# Reshaping an antibody against an HMA domain

The starting design is an antibody Fv, a pair of heavy and light variable domains, and the model finds no settled way to seat it on its target, an HMA domain-containing protein from the Terrabacteria group. Every structure and outcome here is a computed prediction, untested by experiment.

Target sequence: MKQVTLKIDGMKCGMCEAHINDNVRHLDGIKKVSSSHIKGTCQIVCEDNVSIEDIKGAITKDGYHVLDEESSPYEKKGLFARIFKK

Starting design: VH: QVQLVQSGAEVKKPGASVKVSCKASGYTFTRYYMHWVRQAPGQGLEWMGYIRIRNGITKYNEKFKGKATMTSDTSASTAYMELSSLRSDDTAVYYCARPRPPAGIYFAYWGQGTTVTVSS VL: DIVMTQSPSTLSASVGDRVTITCKASQSVKNILAWYQQKPGKAPKLLISDATTLQSGVPSRFSGSGSGTEFTLTISSLQPDDFATYFCQQPYNVSVTFGQGTKLEIK

In silico complex, binder last:
């Protein structure tokens, strides 16, 4: 899995956070999404095959601008937690 | 021209329920959130919550959780707000409202309001 | 929730007067504030967005100012059509809140 951090212009409020989060969650392979209008960022944890351009498109289609992007590997600790929780 | 046309006035007894409708026209219904706002007689405005029409996701003001249920019928371009277990203090005018742009945060368009009166 | 407190609750004024209505937020909402006008039996009408931006079709005698926690709506020369109740609104946080309203009455 990977972690993607986007800097976003135009995210003014808590409703903007919810709107962006909902748009991104509709993509396949999204595990977590968290937006902050105070920081102007959206953080996404997703499968490695998820297109960053698709994530950006889900955000920009409603009038937000992506100013910068960072991607890094994300390792989920506690693989045994998945197995035992089922 | 955006229009939001609400259902007519309702008179209900305590303990009943009511379902207010808001029929949208003049725009792509599924692109926008629909908000609900109430106004008790002689009082100010209270935001009740929203529904995202595209996917049915709702957010309620904590005060109205368990009281209000917001739904929609996309084939009829109509949003609904149902109030359960009515009490006399639910007497109010109920408005549907929509922001101007899809990601907007200010209510540019309002229904005419639906008066719900709860009395014995 | 962010509490929005308007003052005064009721304001009596004459045609031609300059009037000012104040809205105070319990915490900063930056410039994310709207003003609405409501006449009896009618839905609210959006007047001002983003604290200062006049909506299309709203007379230029209306203006908004402020940021952070304190905001004002000003009517420079009151007209008969302006007697109404005015509400501020913050949609900055997840829960939208309104001020309690200011009723502007003819003197």
């Amino acid at each position: 899995m990977k972690q993607v951090t986007l800097k976003i212009d135009g995210m003014k409020c808590g409703m903007c956070e919810a709107h962006i989060n909902d748009n991104v969650r509709h993509l396949d392979g999204i595990k977590k999404v968290s937006s902050s209008h105070i920081k102007g960022t959206c953080q996404i944890v997703c499968e490695d095959n998820v297109s960053i351009e698709d994530i950006k498109g889900a955000i920009t289609k409603d009038g937000y601008h992506v100013l910068d992007e960072e991607s890094s590997p994300y390792e989920k600790k506690g693989l045994f937690a998945r197995i035992f929780k089922k | 021209q955006v229009q939001l046309v609400q259902s007519g006035a309702e008179v209900k007894k305590p303990g009943a329920s009511v379902k207010v409708s808001c029929k949208a026209s003049g725009y792509t219904f599924t692109r926008y959130y629909m908000h609900w706002v109430r106004q008790a007689p002689g009082q100010g405005l209270e935001w009740m919550g929203y529904i995202r029409i595209r996917n049915g996701i709702t957010k309620y003001n904590e005060k109205f959780k368990g009281k209000a249920t917001m739904t929609s019928d996309t084939s009829a371009s109509t949003a609904y707000m149902e109030l359960s277990s009515l009490r006399s203090d639910d007497t109010a005018v109920y408005y549907c409202a929509r922001p101007r742009p899809p990601a907007g945060i200010y209510f540019a368009y309002w229904g005419q309001g639906t008066t719900v009166t709860v009395s014995s | 929730d962010i509490v929005m407190t308007q003052s005064p609750s009721t304001l009596s004024a004459s045609v031609g007067d300059r009037v000012t209505i104040t809205c105070k937020a319990s915490q900063s909402v930056k410039n994310i504030l709207a003003w609405y006008q409501q006449k009896p039996g009618k839905a609210p009408k959006l007047l001002i967005s983003d604290a200062t931006t006049l909506q299309s079709g709203v007379p230029s005698r209306f203006s908004g100012s402020g940021s952070g926690t304190e905001f004002t709506l000003t009517i420079s020369s009151l007209q008969p059509d302006d007697f109404a109740t005015y509400f501020c609104q913050q949609p900055y946080n997840v829960s939208v809140t309104f001020g309690q309203g200011t009723k502007l009455e003819i003197k």

Binder residues carry H: for the heavy chain or L: for the light, and unprefixed residues belong to the target. Numbering runs sequentially along each chain.

## H:N55Q

Given H:N55Q, the model expects diminished binding compared with the start. Glutamine keeps the amide of this CDR-H2 asparagine but extends it by one carbon. Neither design has a reliable placement, so contacts cannot explain the drop, and H:Asn55 stays.

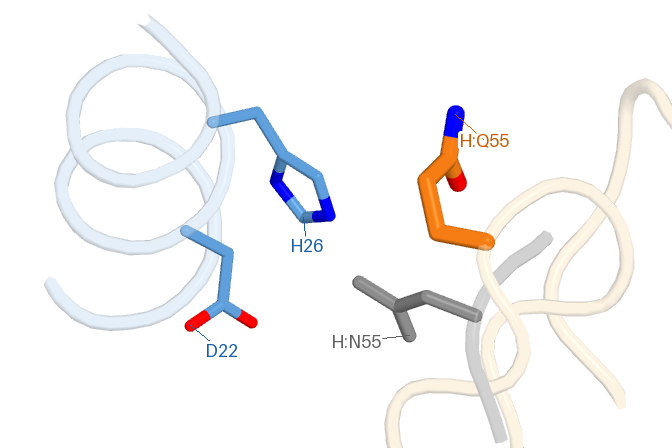
H:N55Q near Asp22 and His26, with the old side chain gray, the new one orange and target residues blue. Throughout, dashed lines are the polar contacts of just the one model drawn; some don't hold up in repeat predictions, and the text doesn't count them.

## L:S95P

With L:S95P, the predicted association with the target seems to improve. The binder now takes up a definite position, although the new CDR-L3 proline makes no lasting contact with the target. Proline restricts the backbone, so it may help by steadying the loop. This becomes the best design so far.

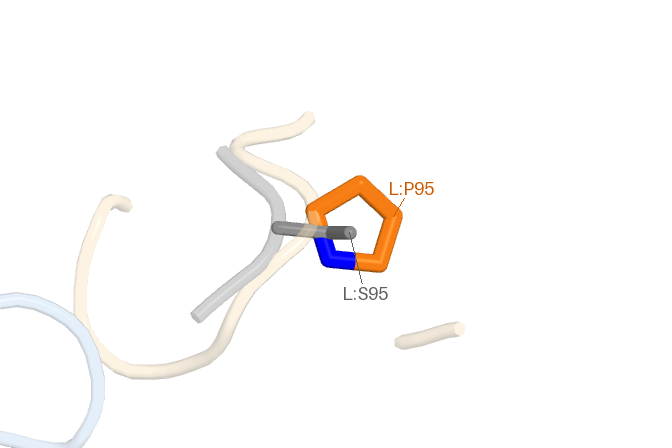
L:S95P, with the old binder laid onto the new pose and no target residue close enough to draw.

## H:I105V

The H:I105V variant should, by prediction, bind less tightly than the best design so far. In CDR-H3, H:Ile105 rests against Cys13 and Met15. Valine, a carbon smaller, keeps Met15 but loses Cys13, suggesting that isoleucine's reach is needed to span these sulfur-containing residues. Isoleucine stays.

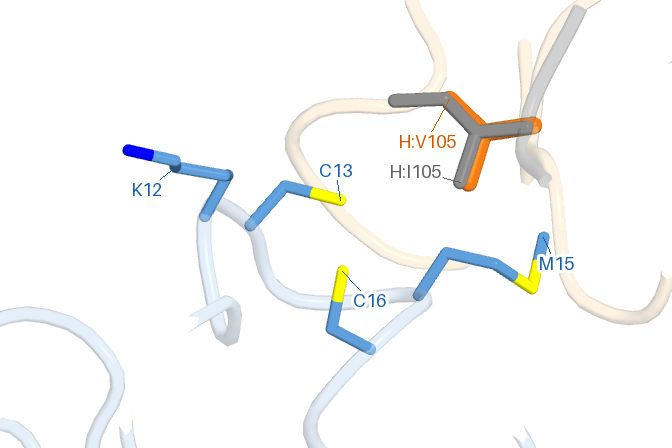
H:I105V beside target Lys12, Cys13, Met15 and Cys16.

## H:A103S

In the H:A103S variant, modelled recognition of the target is far poorer. H:Ala103, also in CDR-H3, lies against Asp62, and with serine the model can no longer place the binder with confidence. Perhaps the spot is too snug for an added hydroxyl. The replacement is dropped.

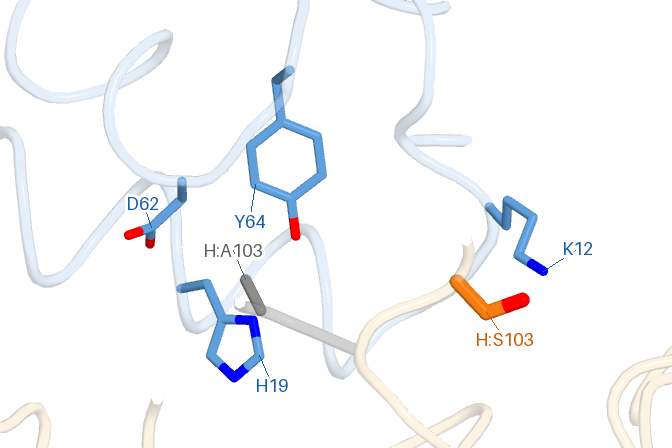
The H:A103S variant laid onto the earlier pose, near target Lys12, His19, Asp62 and Tyr64.

## H:R52N

Predicted binding with H:R52N improves greatly. In CDR-H2, H:Arg52 leans on Asn23, hydrogen-bonds to it and forms a salt bridge with Asp62. Asparagine keeps only the hydrogen bond, but its neighbours gain: H:Arg54 now meets Lys61 and takes over the Asp62 salt bridge, while H:Asn55 hydrogen-bonds to Asn23.

A short, neutral side chain plausibly lets the rest of the loop engage where a long, positive one gets in the way. The replacement is carried forward alongside L:S95P.

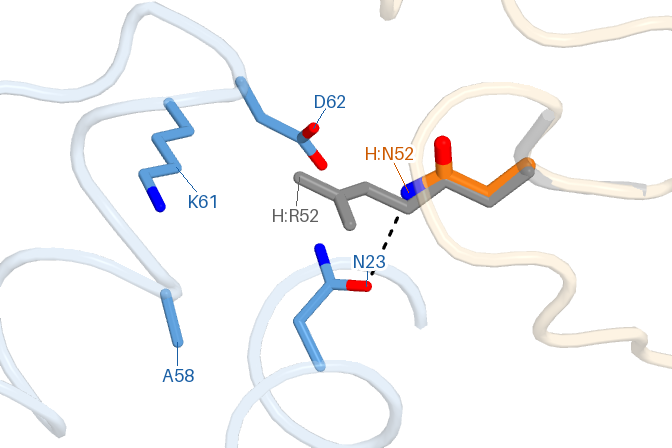
H:R52N among target Asn23, Ala58, Lys61 and Asp62.

## L:Y92M

For the L:Y92M variant, we'd expect weaker binding than the best design so far offers. L:Tyr92 in CDR-L3 sits against Cys13 and His37, hydrogen-bonds to His37 and makes a backbone-to-backbone hydrogen bond with Gly14. Methionine preserves the Cys13 and Gly14 contacts but lets go of His37. The polar aromatic side chain probably suits that histidine better, and tyrosine is retained.

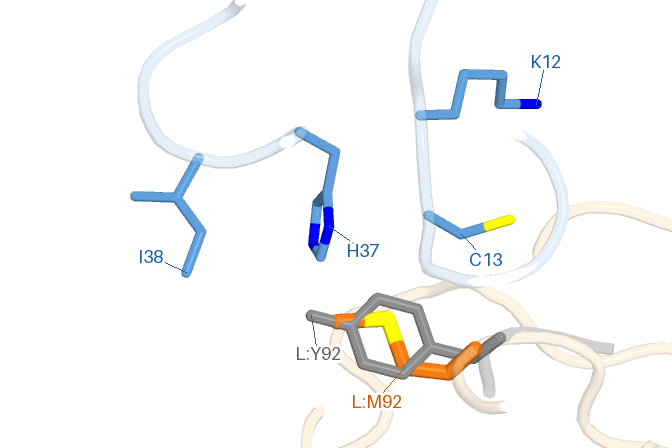
L:Y92M with target Lys12, Cys13, His37 and Ile38.

## H:I57S

Given H:I57S, the model expects diminished binding. H:Ile57 in CDR-H2 lies across Asp22 and His26. Serine keeps Asp22 and adds a hydrogen bond to Asn23, but gives up His26. Elsewhere, H:Trp47 reaches Met15 and H:Tyr50 hydrogen-bonds to the backbone of Ala18 and His19, while H:Lys59 stops resting on Ala18. The new contacts apparently do not repay the lost packing, so isoleucine stays.

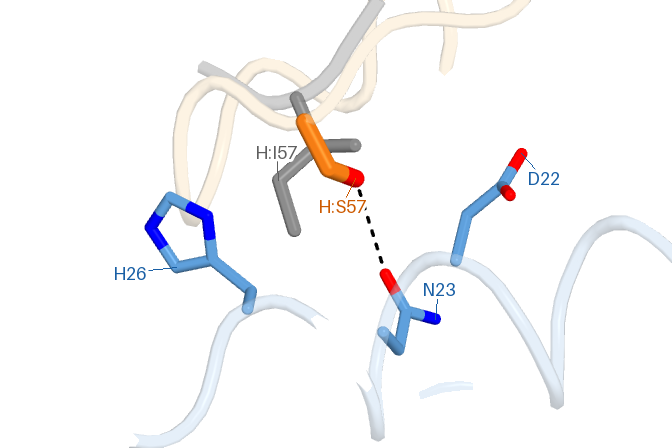
H:I57S near target Asp22, Asn23 and His26.

## H:I57E

With H:I57E, the computed association seems to deteriorate sharply. Where isoleucine covers Asp22 and His26, glutamate leaves the complex without a dependable arrangement. Repulsion from Asp22 is a likely cause. Together with the serine result, this suggests a preference for nonpolar bulk here, and glutamate is set aside.

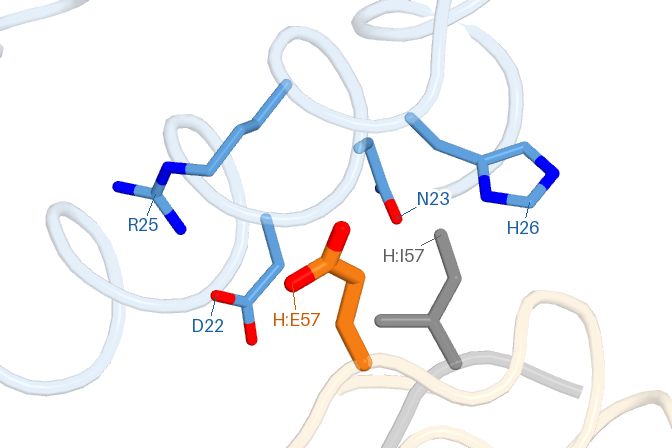
H:I57E near target Asp22, Asn23, Arg25 and His26.

## L:V96A

The L:V96A variant should, by prediction, bind more tightly than the best design so far. L:Val96 in CDR-L3 presses on Met15, whereas alanine only grazes it and the framework residue H:Trp47 comes into contact with it. Trimming the side chain may let Met15 settle against the tryptophan ring, though that contact also appears with H:I57S and is no guarantee alone. Alanine is carried forward.

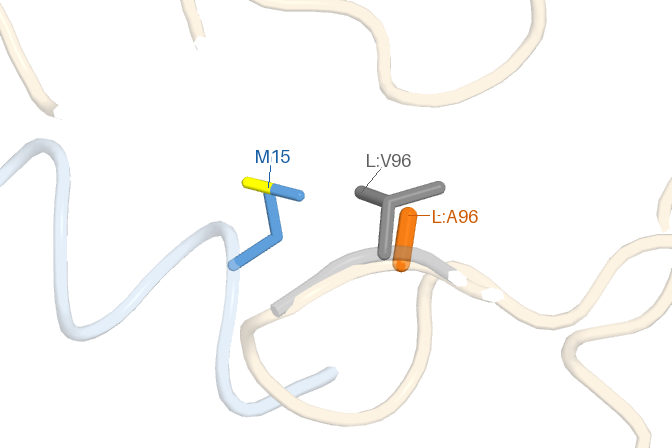
L:V96A beside target Met15.

## H:R100E

In the H:R100E variant, modelled recognition is essentially intact. Neither arginine nor glutamate holds a contact with the target from this CDR-H3 position, which may be why reversing the charge matters so little. L:Tyr92 gains a backbone hydrogen bond with Met15, to no clear benefit. The best design so far keeps arginine.

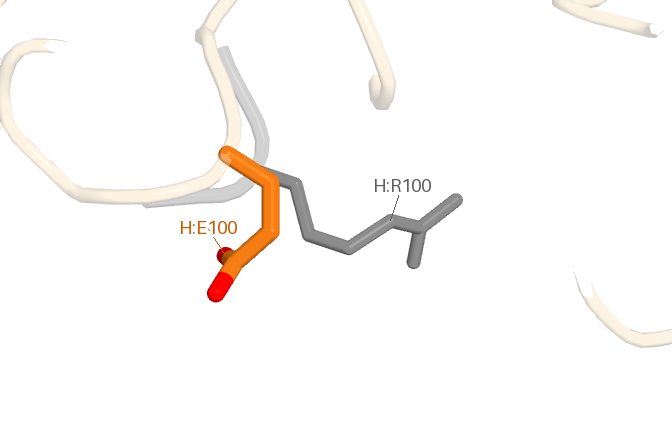
H:R100E, with no target residue near enough to show.

## L:K30G

Predicted binding with L:K30G holds about level. L:Lys30 in CDR-L1 only brushes His37 and Ile38, and glycine makes no persistent contact. Such a glancing touch seems to contribute little. With nothing gained, lysine remains.

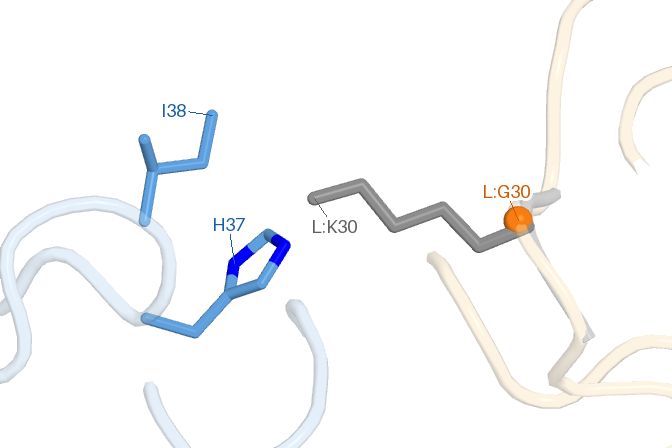
L:K30G near target His37 and Ile38.

## H:R54Y

For the H:R54Y variant, we'd expect binding weaker than that of the best design so far. H:Arg54 in CDR-H2 pairs with Asp62, but also lies against the like-charged Lys61. Tyrosine removes that repulsion, staying against Lys61 and hydrogen-bonding to it, and L:Tyr92 gains a backbone hydrogen bond with Met15. The lost Asp62 salt bridge appears to outweigh all this, so arginine stays.

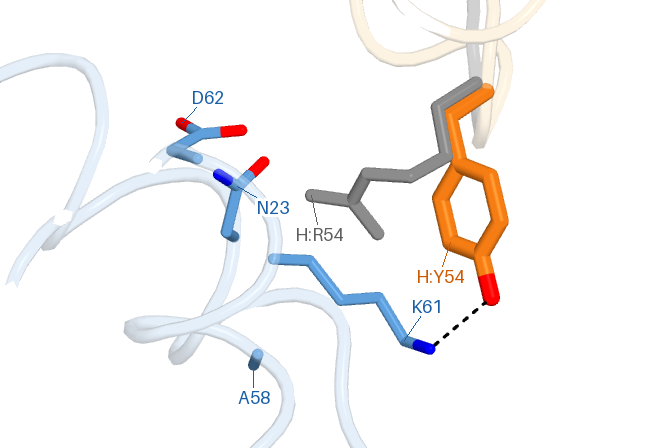
H:R54Y among target Asn23, Ala58, Lys61 and Asp62.

## H:N52G

Given H:N52G, the model expects greatly diminished binding. Glycine loses the hydrogen bond from H:Asn52 to Asn23 and offers no stable contact in return. It may also loosen CDR-H2. Making room at this position is evidently not enough, and asparagine is kept.

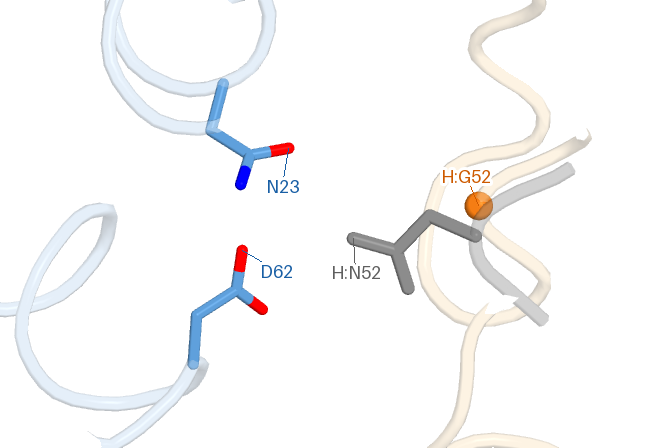
H:N52G near target Asn23 and Asp62.

## L:A96W

With L:A96W, the predicted association seems to deteriorate severely. Alanine just skims Met15, while with tryptophan the binder has no well-defined placement. The large ring probably takes space that Met15 needs, consistent with alanine outperforming valine. Alanine stays.

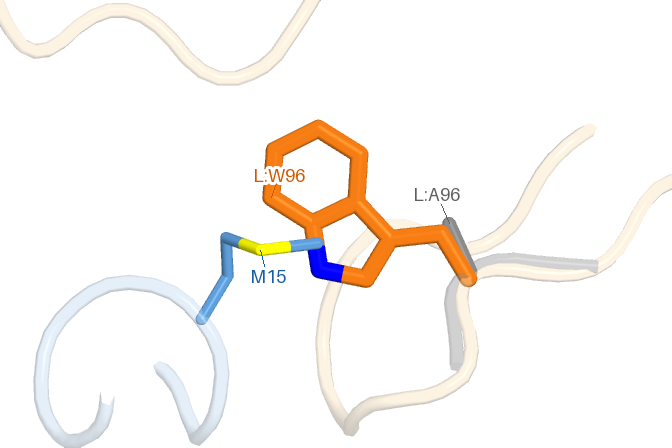
The L:A96W variant laid onto the earlier pose, beside target Met15.

## H:N52K

The H:N52K variant should, by prediction, bind far less tightly than the best design so far. Lysine keeps the Asn23 hydrogen bond and adds a salt bridge to Asp62, but H:Arg54 loses both Asp62 and Lys61. This echoes the original arginine: a long, positive side chain here seems to compete with its neighbour for the same aspartate. The replacement is not kept.

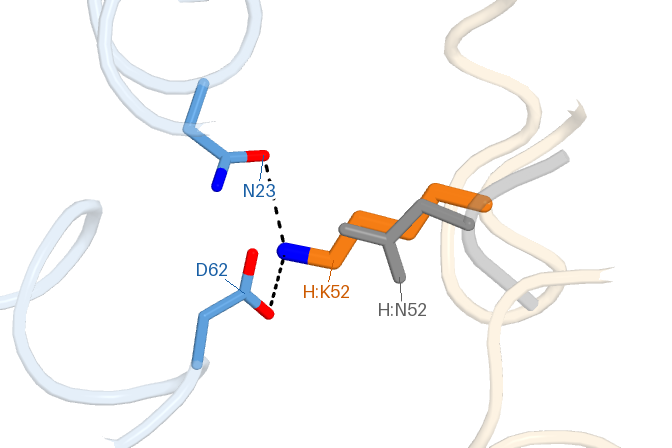
H:N52K near target Asn23 and Asp62.

## The final design: L:S95P, H:R52N and L:V96A

The best design overall combines these replacements. It has a confidently modelled interface and is predicted to bind far better than the start.

Final design: VH: QVQLVQSGAEVKKPGASVKVSCKASGYTFTRYYMHWVRQAPGQGLEWMGYINIRNGITKYNEKFKGKATMTSDTSASTAYMELSSLRSDDTAVYYCARPRPPAGIYFAYWGQGTTVTVSS VL: DIVMTQSPSTLSASVGDRVTITCKASQSVKNILAWYQQKPGKAPKLLISDATTLQSGVPSRFSGSGSGTEFTLTISSLQPDDFATYFCQQPYNVPATFGQGTKLEIK

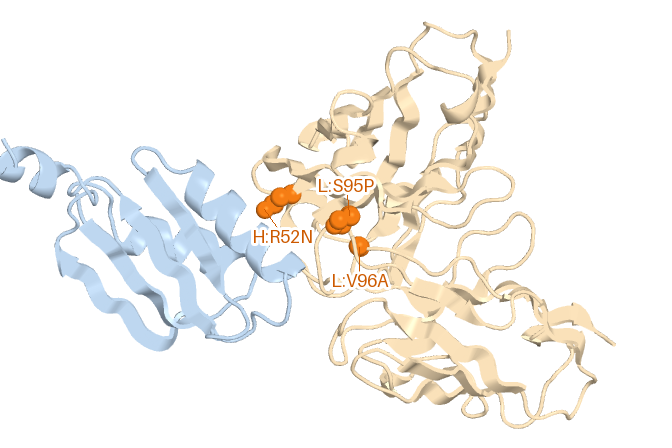
The whole final complex, with the target pale blue, the binder pale orange and side chains that differ from the start as orange spheres.

## What this target wants from a binder

Around Cys13 and Met15, the predictions favor nonpolar and aromatic side chains with room to fit. H:Ile105 spans both, and H:Trp47, H:Tyr50 and L:Val94 gather around Met15, where a small L:Ala96 does best. L:Pro95 seems to help indirectly. Nearby, L:Tyr92 links Cys13, Gly14 and His37, L:Ile32 rests on Lys12 and Cys13, and L:Asp50 pairs with Lys12.

Along the helices, they favor well-placed polar groups: a short amide at H:Asn52 for Asn23, supported by H:Asn55, and a positive H:Arg54 for Asp62. H:Tyr33 hydrogen-bonds to Asn23 and Asp62, while H:Tyr50 and H:Lys59 engage Asp22, though no replacement tests these residues. Nonpolar packing has a place here too, with H:Ile57 over Asp22 and His26 and the small H:Ala103 against Asp62.

The predictions argue against glycine or a long, positive side chain in place of H:Asn52, bulk in place of L:Ala96, and polar replacements for H:Ala103 or H:Ile57, especially an acid beside Asp22. They also disfavor shortening H:Ile105, giving up L:Tyr92's hold on His37, or trading away H:Arg54's salt bridge. A new contact is best judged together with what its neighbours gain or lose.